Single substitutions in a nanobody against a Lysobacter HEAT-like repeat protein

The target, a HEAT-like repeat family protein from Lysobacter antibioticus: MGPFRDGWTKQDVEAAIARGLPEELLYVPIVIGMDPPDCGWAEAICLSLAGHPDFNVRGNAVLGLGHLARTCRRLDLVAAVPAIAAALRDDNAHVRGQADNAADDLLHYLGVRVPGHVP

The starting nanobody: QVQLVETGGGLVQAGGSLRLSCVASGGTVISYIMGWFRQAPGKERDFVAGITGDDGDTYYQDSVKGRFTISRDNAKNTVYLQMNSLKPEDTAVYYCKAVKGIGKGSGKIYSVWGRGTLVTVSS

Predicted starting complex, target first:
Amino acid sequence: MGPFRDGWTKQDVEAAIARGLPEELLYVPIVIGMDPPDCGWAEAICLSLAGHPDFNVRGNAVLGLGHLARTCRRLDLVAAVPAIAAALRDDNAHVRGQADNAADDLLHYLGVRVPGHVP
Amino acid sequence: QVQLVETGGGLVQAGGSLRLSCVASGGTVISYIMGWFRQAPGKERDFVAGITGDDGDTYYQDSVKGRFTISRDNAKNTVYLQMNSLKPEDTAVYYCKAVKGIGKGSGKIYSVWGRGTLVTVSS
Repeated sequence: MGPFRDGWTKQDVEAAIARGLPEELLYVPIVIGMDPPDCGWAEAICLSLAGHPDFNVRGNAVLGLGHLARTCRRLDLVAAVPAIAAALRDDNAHVRGQADNAADDLLHYLGVRVPGHVP
Repeated sequence: QVQLVETGGGLVQAGGSLRLSCVASGGTVISYIMGWFRQAPGKERDFVAGITGDDGDTYYQDSVKGRFTISRDNAKNTVYLQMNSLKPEDTAVYYCKAVKGIGKGSGKIYSVWGRGTLVTVSS
């Protein structure tokens, strides 16, 4: 888990975001999606990072939204669905794969089908 | 800063229809992802339907799919929710929401709520 291997706090995540290094940022959506201390906070971070120029960061941000569907059982679906739908059409294959996994989670846990998703 | 006003709520019998309107001012609806949420008494505000700004793709909560239709009239700067085959379970205050800034790197997500319109479906 990179900089979060030995545990982490919200402050550690916010500091990593402030540094803005892609090699740290790509871990942020993974750890906050799997164990969100605050669901609204975690979702906002994933939504913000979902458009990041680095494909590992934005792909993992999209996967993180899928994790939050499972771990929070709620999302701002007006925002989250279009973010995943755009990622399903991403130029990068890793991002498209992460988007497919996230769309599966939204359908399974939240009962919403993302446009362009083939379950 | 955009402002949203919902209208069209009221009392309707089960099986009936209503059309909700969300009129935007201070911004254009095509610049936002627009959506409808609803809040029943004692419940959290739940997603109903959304429409994207660019492609106009629509998406729905499973419980309303096939019965509700979200649409947009850019000339009137208005988003609609057509509600058919209404059930007592659809009784709620319906809120319009506008969102932008999604997928802008580390950019800020901006969102605004309307004040809501009450829909009551009697059995």

The site centred on the target's helical residues L77, V78, A79, V81, P82 and A83, bordered by loop residues V112 and P115 and the charged R74, D76 and R89. The nanobody met it with its three CDR loops and part of its framework. Numbering is sequential along each chain, not by an antibody scheme. All structures and binding changes here are a computer model's predictions, not observations. Each mutant carried one substitution and was compared with the baseline, the best design up to that point.

1. M34E replaced a CDR1 methionine that only grazed target V78. Predicted binding was reduced, and the model could not place the mutant confidently. This side chain usually points into a nanobody's core, where a charge would probably be costly.

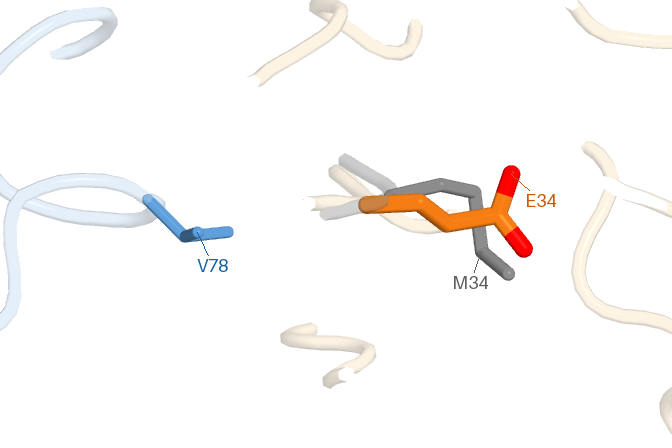
M34E beside target V78, with the old side chain gray, the new one orange and target residues blue. Here and below, any dashes link polar atoms that lie close in one sampled model; the description keeps to bonds found in a majority of the models.

2. D55Y removed a CDR2 aspartate that formed a salt bridge with target R89. Predicted binding was essentially unchanged, and the starting design was kept. The tyrosine packed against R89, perhaps making up for the lost charge pair.

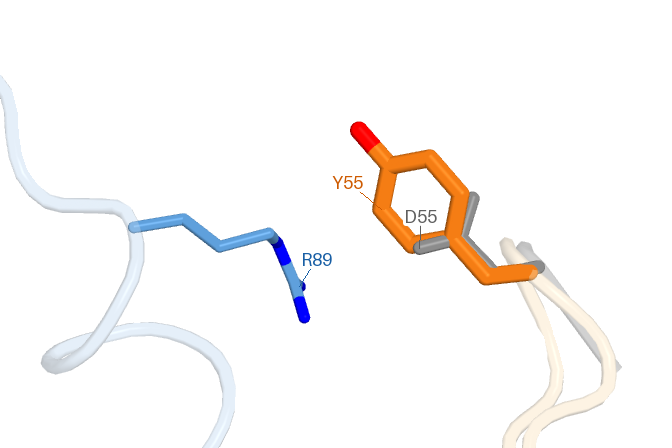
D55Y with target R89.

3. I102P altered a CDR3 isoleucine that rested on target A79 and A83. The mutant was far inferior by the score and had no reliable pose. Proline has less nonpolar reach and restricts the backbone, either of which could have unseated the loop.

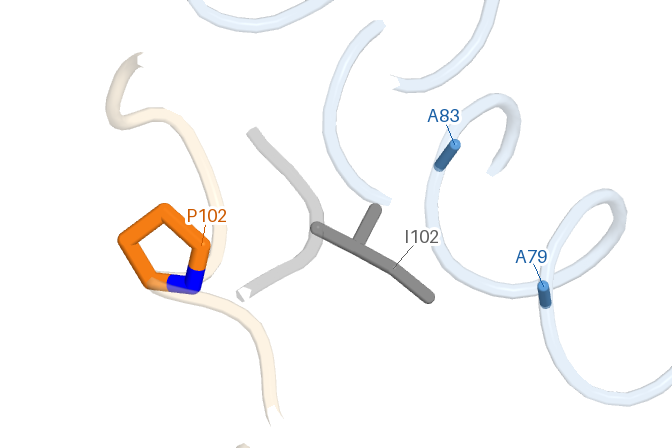
I102P with target A79 and A83, the mutant laid onto the earlier design's pose.

4. G103I put a branched side chain on a CDR3 glycine that lightly touched target L47 and G51. Predicted binding was reduced, and the placement was uncertain. The loop may have needed glycine's small size or unusual backbone angles.

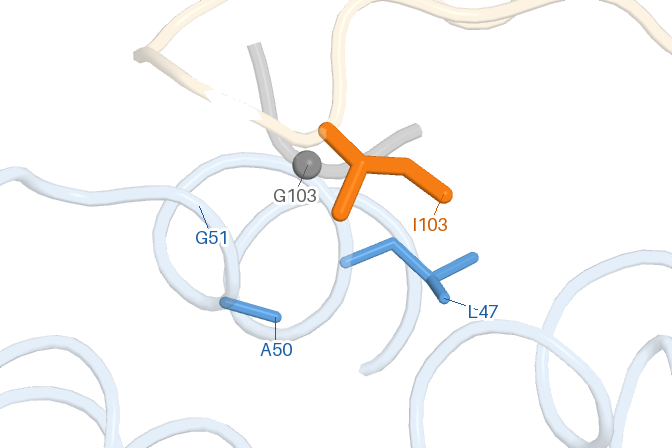
G103I near target L47, A50 and G51.

5. G35A added a methyl group to a CDR1 glycine at the margin of target V78. Predicted binding was greatly reduced, with no trustworthy pose. The glycine may have left room for V78 to settle against the nanobody.

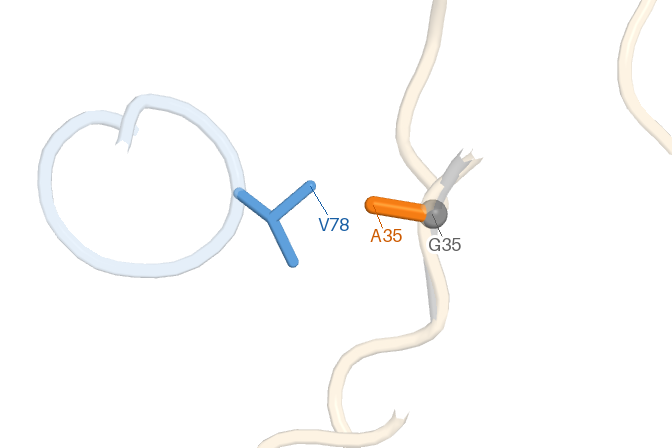
G35A with target V78, the mutant laid onto the earlier design's pose.

6. G107S changed a CDR3 glycine whose backbone hydrogen-bonded to target S48. Predicted binding improved, and this mutant became the baseline. The serine only brushed S48, and binder G105 also lost its hydrogen bond to that residue. However, binder I102 gained packing on target P82, and binder K104 lay against target R58 despite their like charges. The benefit probably came from a repositioned loop.

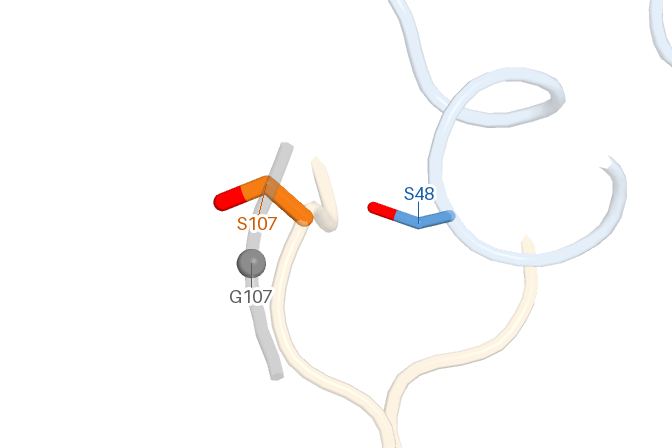
G107S with target S48.

7. S106G trimmed a CDR3 serine in faint contact with target S48 and G51. The mutant was inferior by the score. The glycine backbone hydrogen-bonded to S48, but the new contacts of binder I102 with target P82 and binder K104 with target R58 vanished. Extra flexibility may have undone the loop's arrangement.

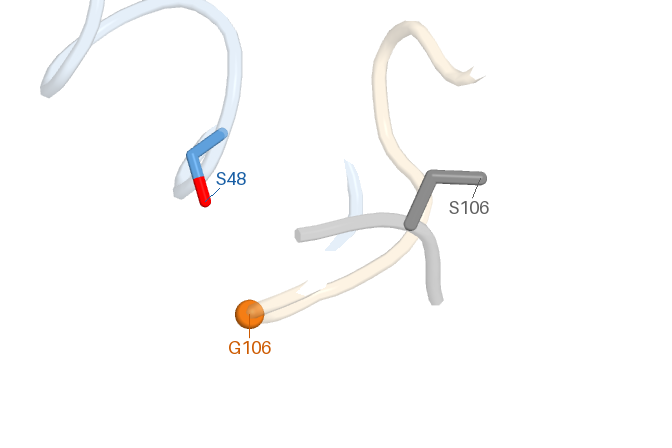
S106G with target S48, the old binder laid onto the new pose.

8. G35L placed a leucine at the glycine bordering target V78. Predicted binding fell sharply, and no dependable pose emerged. As with alanine, crowding was the likely cause.

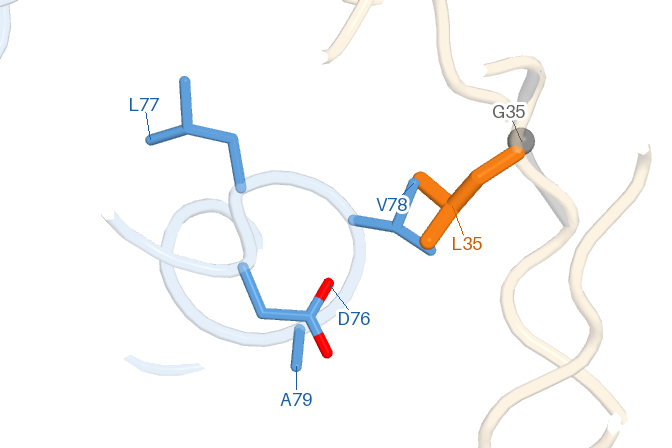
G35L with target D76, L77, V78 and A79, the mutant laid onto the earlier design's pose.

9. D55R reversed the charge of an aspartate that, in this baseline, scarcely reached target R89. The mutant was superior by the score and was carried forward with G107S. The arginine packed on R89, bringing like charges together, while binder K104 lost a salt bridge with target D91. Arginines can stack their flat ends, but these contacts did not clearly explain the gain.

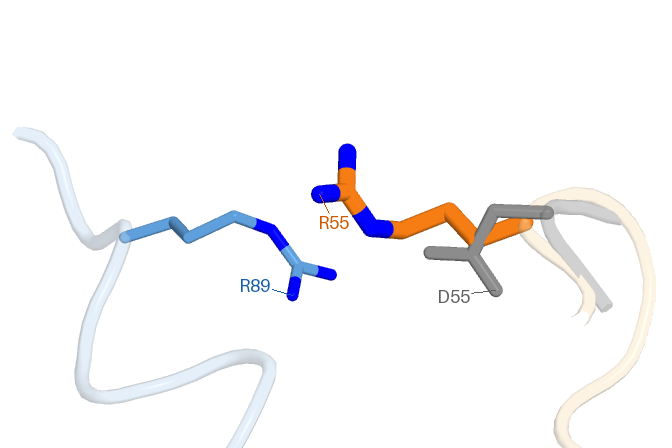
D55R with target R89.

10. S107P replaced the newly adopted serine, which just touched target S48. Predicted binding was reduced. Proline touched S48 equally lightly, but binder I102 left target P82 and binder K104 left target R58. Since serine outdid both glycine and proline, the loop may have needed a shape that neither favored.

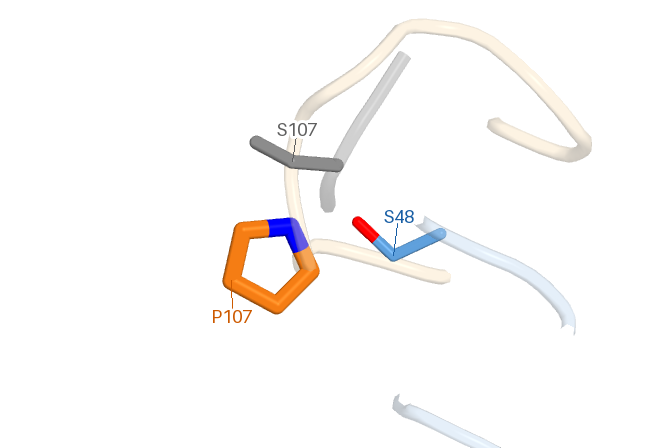
S107P with target S48, the old binder laid onto the new pose.

11. S106G, now on the baseline containing R55, again removed the serine skimming target S48 and G51. Once more the mutant was inferior by the score. The glycine kept only slight contact with S48, and nothing changed elsewhere. The contacts left the loss unexplained, though a looser loop would fit both S106G results.

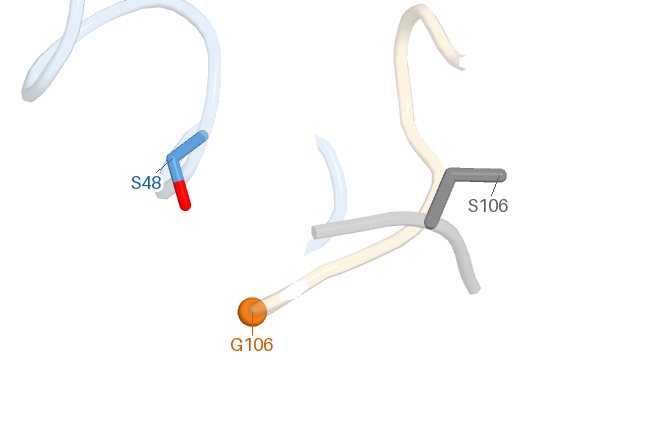
S106G with target S48, the old binder laid onto the new pose.

12. D57Y enlarged a CDR2 aspartate that packed on target P115. A large reduction in predicted binding followed. The tyrosine still packed on P115, so the contacts gave no clear reason. Its bulk or the lost charge may have disturbed CDR2.

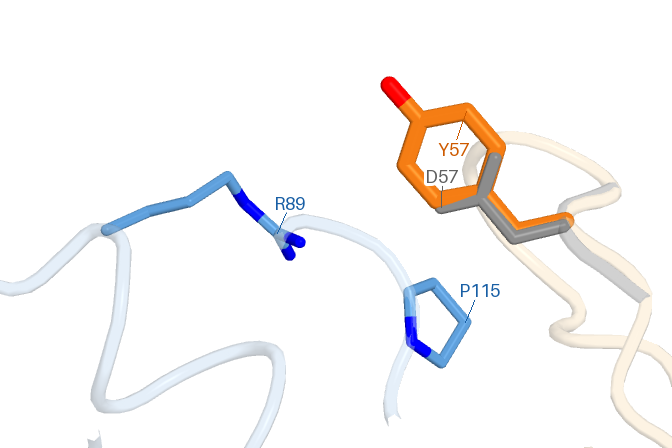
D57Y near target R89 and P115.

13. G35I introduced an isoleucine at the glycine next to target V78. The mutant was far inferior by the score and could not be placed with confidence. Alanine, leucine and isoleucine had all fared alike, suggesting that there was no room for a side chain.

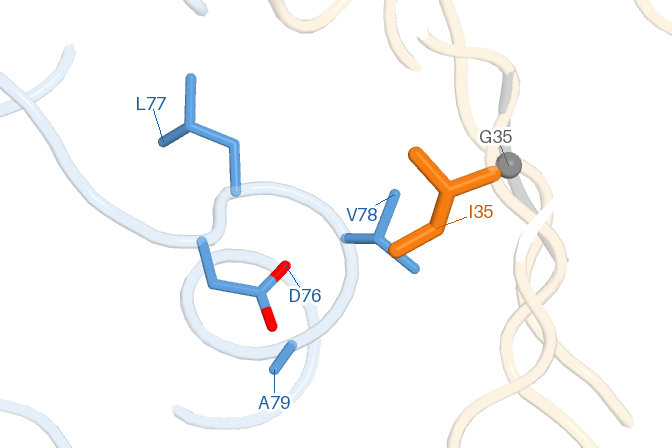
G35I with target D76, L77, V78 and A79, the mutant laid onto the earlier design's pose.

14. Y59D replaced a CDR2 tyrosine that hydrogen-bonded to the backbone of target V78 and packed on target V78, V81, P82, V112 and P115. Predicted binding was greatly reduced, and the pose became unreliable. A short, charged aspartate probably could neither cover this nonpolar patch nor tolerate burial in it.

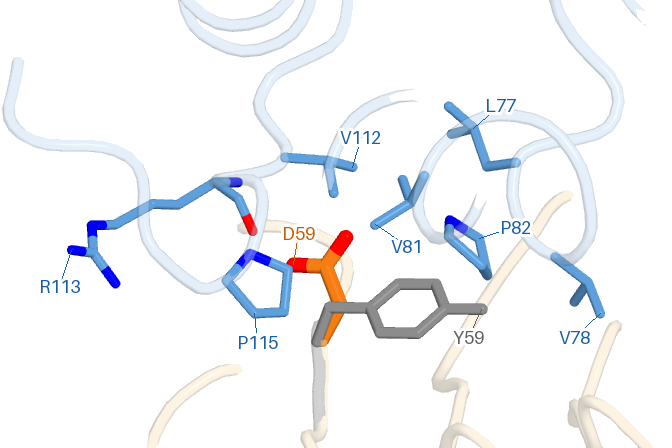
Y59D amid target L77, V78, V81, P82, V112, R113 and P115, the mutant laid onto the earlier design's pose.

15. I33N made polar a CDR1 residue that packed on target V78 and P82. Predicted binding improved greatly, and the mutant became the baseline. The asparagine kept only the P82 contact. Binder Y59 stopped packing on V78 and P82 and moved its hydrogen bond to the backbone of target L77. Binder Q61 gained a hydrogen bond to the backbone of target L110, and binder V99 packed on target A79. Removing the branched isoleucine may have let the whole interface settle into a better fit.

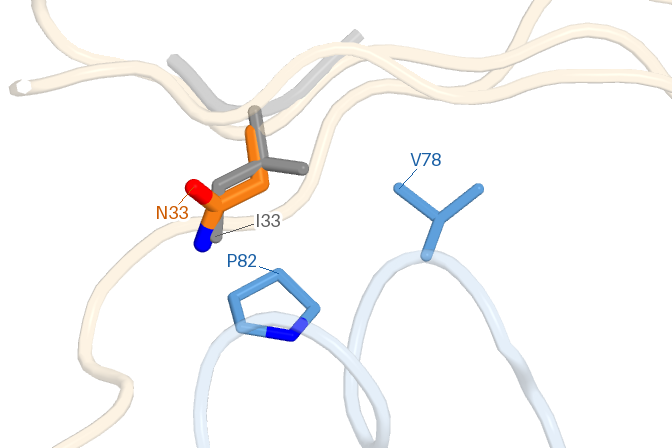
I33N with target V78 and P82.

16. D54N neutralized a CDR2 aspartate that formed a salt bridge with target R89. Predicted binding stayed about the same, so the baseline stood. The asparagine made no consistent target contact, suggesting that the salt bridge had contributed little.

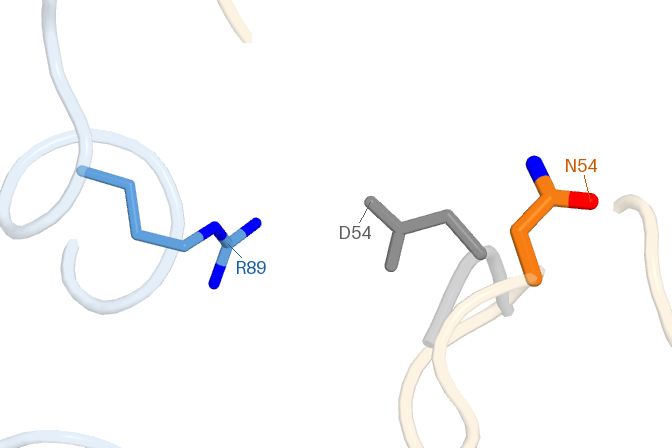
D54N with target R89.

17. G105D added an acidic side chain to a CDR3 glycine that shared a backbone hydrogen bond with target G51. The mutant was level with the baseline by the score and was not adopted. The aspartate packed on target P53 instead, while binder K104 lost contact with target R58. These changes may have offset one another.

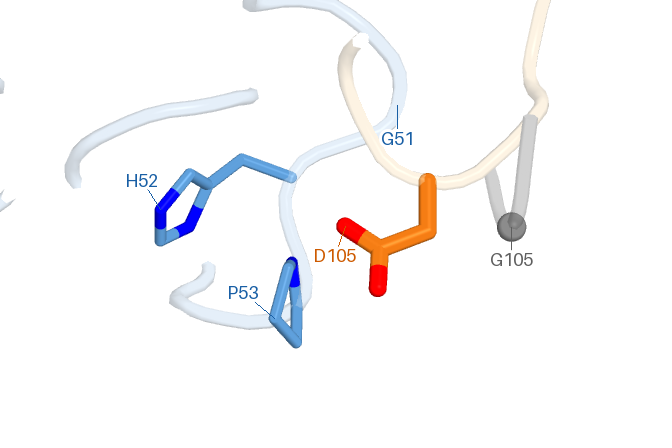
G105D with target G51, H52 and P53.

18. G105Y put an aromatic ring on the same glycine, whose backbone was bonded to target G51. Predicted binding was again about unchanged, and the baseline was retained. The tyrosine spread over target L49, G51, H52 and P53, but binder I102 lost target P82 and binder K104 lost target R58. Broader packing here apparently came at the expense of the rest of the loop.

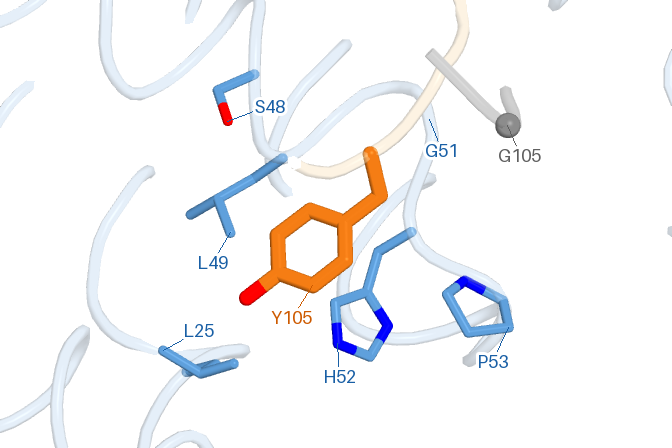
G105Y with target L25, S48, L49, G51, H52 and P53, the old binder laid onto the new pose.

The best design was mutant 15, combining G107S, D55R and I33N. Its predicted binding was greatly improved over the start, and its interface was modelled with confidence.

Its sequence: QVQLVETGGGLVQAGGSLRLSCVASGGTVISYNMGWFRQAPGKERDFVAGITGDRGDTYYQDSVKGRFTISRDNAKNTVYLQMNSLKPEDTAVYYCKAVKGIGKGSSKIYSVWGRGTLVTVSS

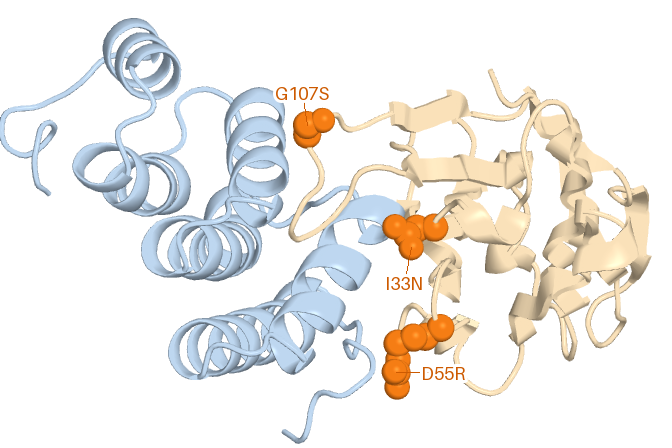
The final complex, with the target pale blue, the binder pale orange and the side chains that differ from the start as orange spheres.

For this target, the predictions favored close nonpolar packing on the stretch from L77 to A83 and on nearby V112 and P115. The binder supplied it with aromatic F37, F47 and Y59 and aliphatic V99 and I102. Of these, only Y59 and I102 were varied, and aspartate and proline, respectively, were very costly. Around this centre, binder E44 and D46 paired with target R74, K97 with target D76, and K104 with target D91, although none was tested by substitution.

The predictions also favored glycine at binder position 35, asparagine over isoleucine at 33, and serines at 106 and 107, apparently for fit and loop shape more than for direct contact. Near target R89, a salt bridge seemed dispensable: position 55 did best with arginine, and 54 accepted asparagine. Position 105 tolerated aspartate or tyrosine without gain. The changes to avoid, by these predictions, were added bulk at 35 or 103, a negative charge at 34 or 59, tyrosine at 57, glycine at 106, and proline at 102 or 107.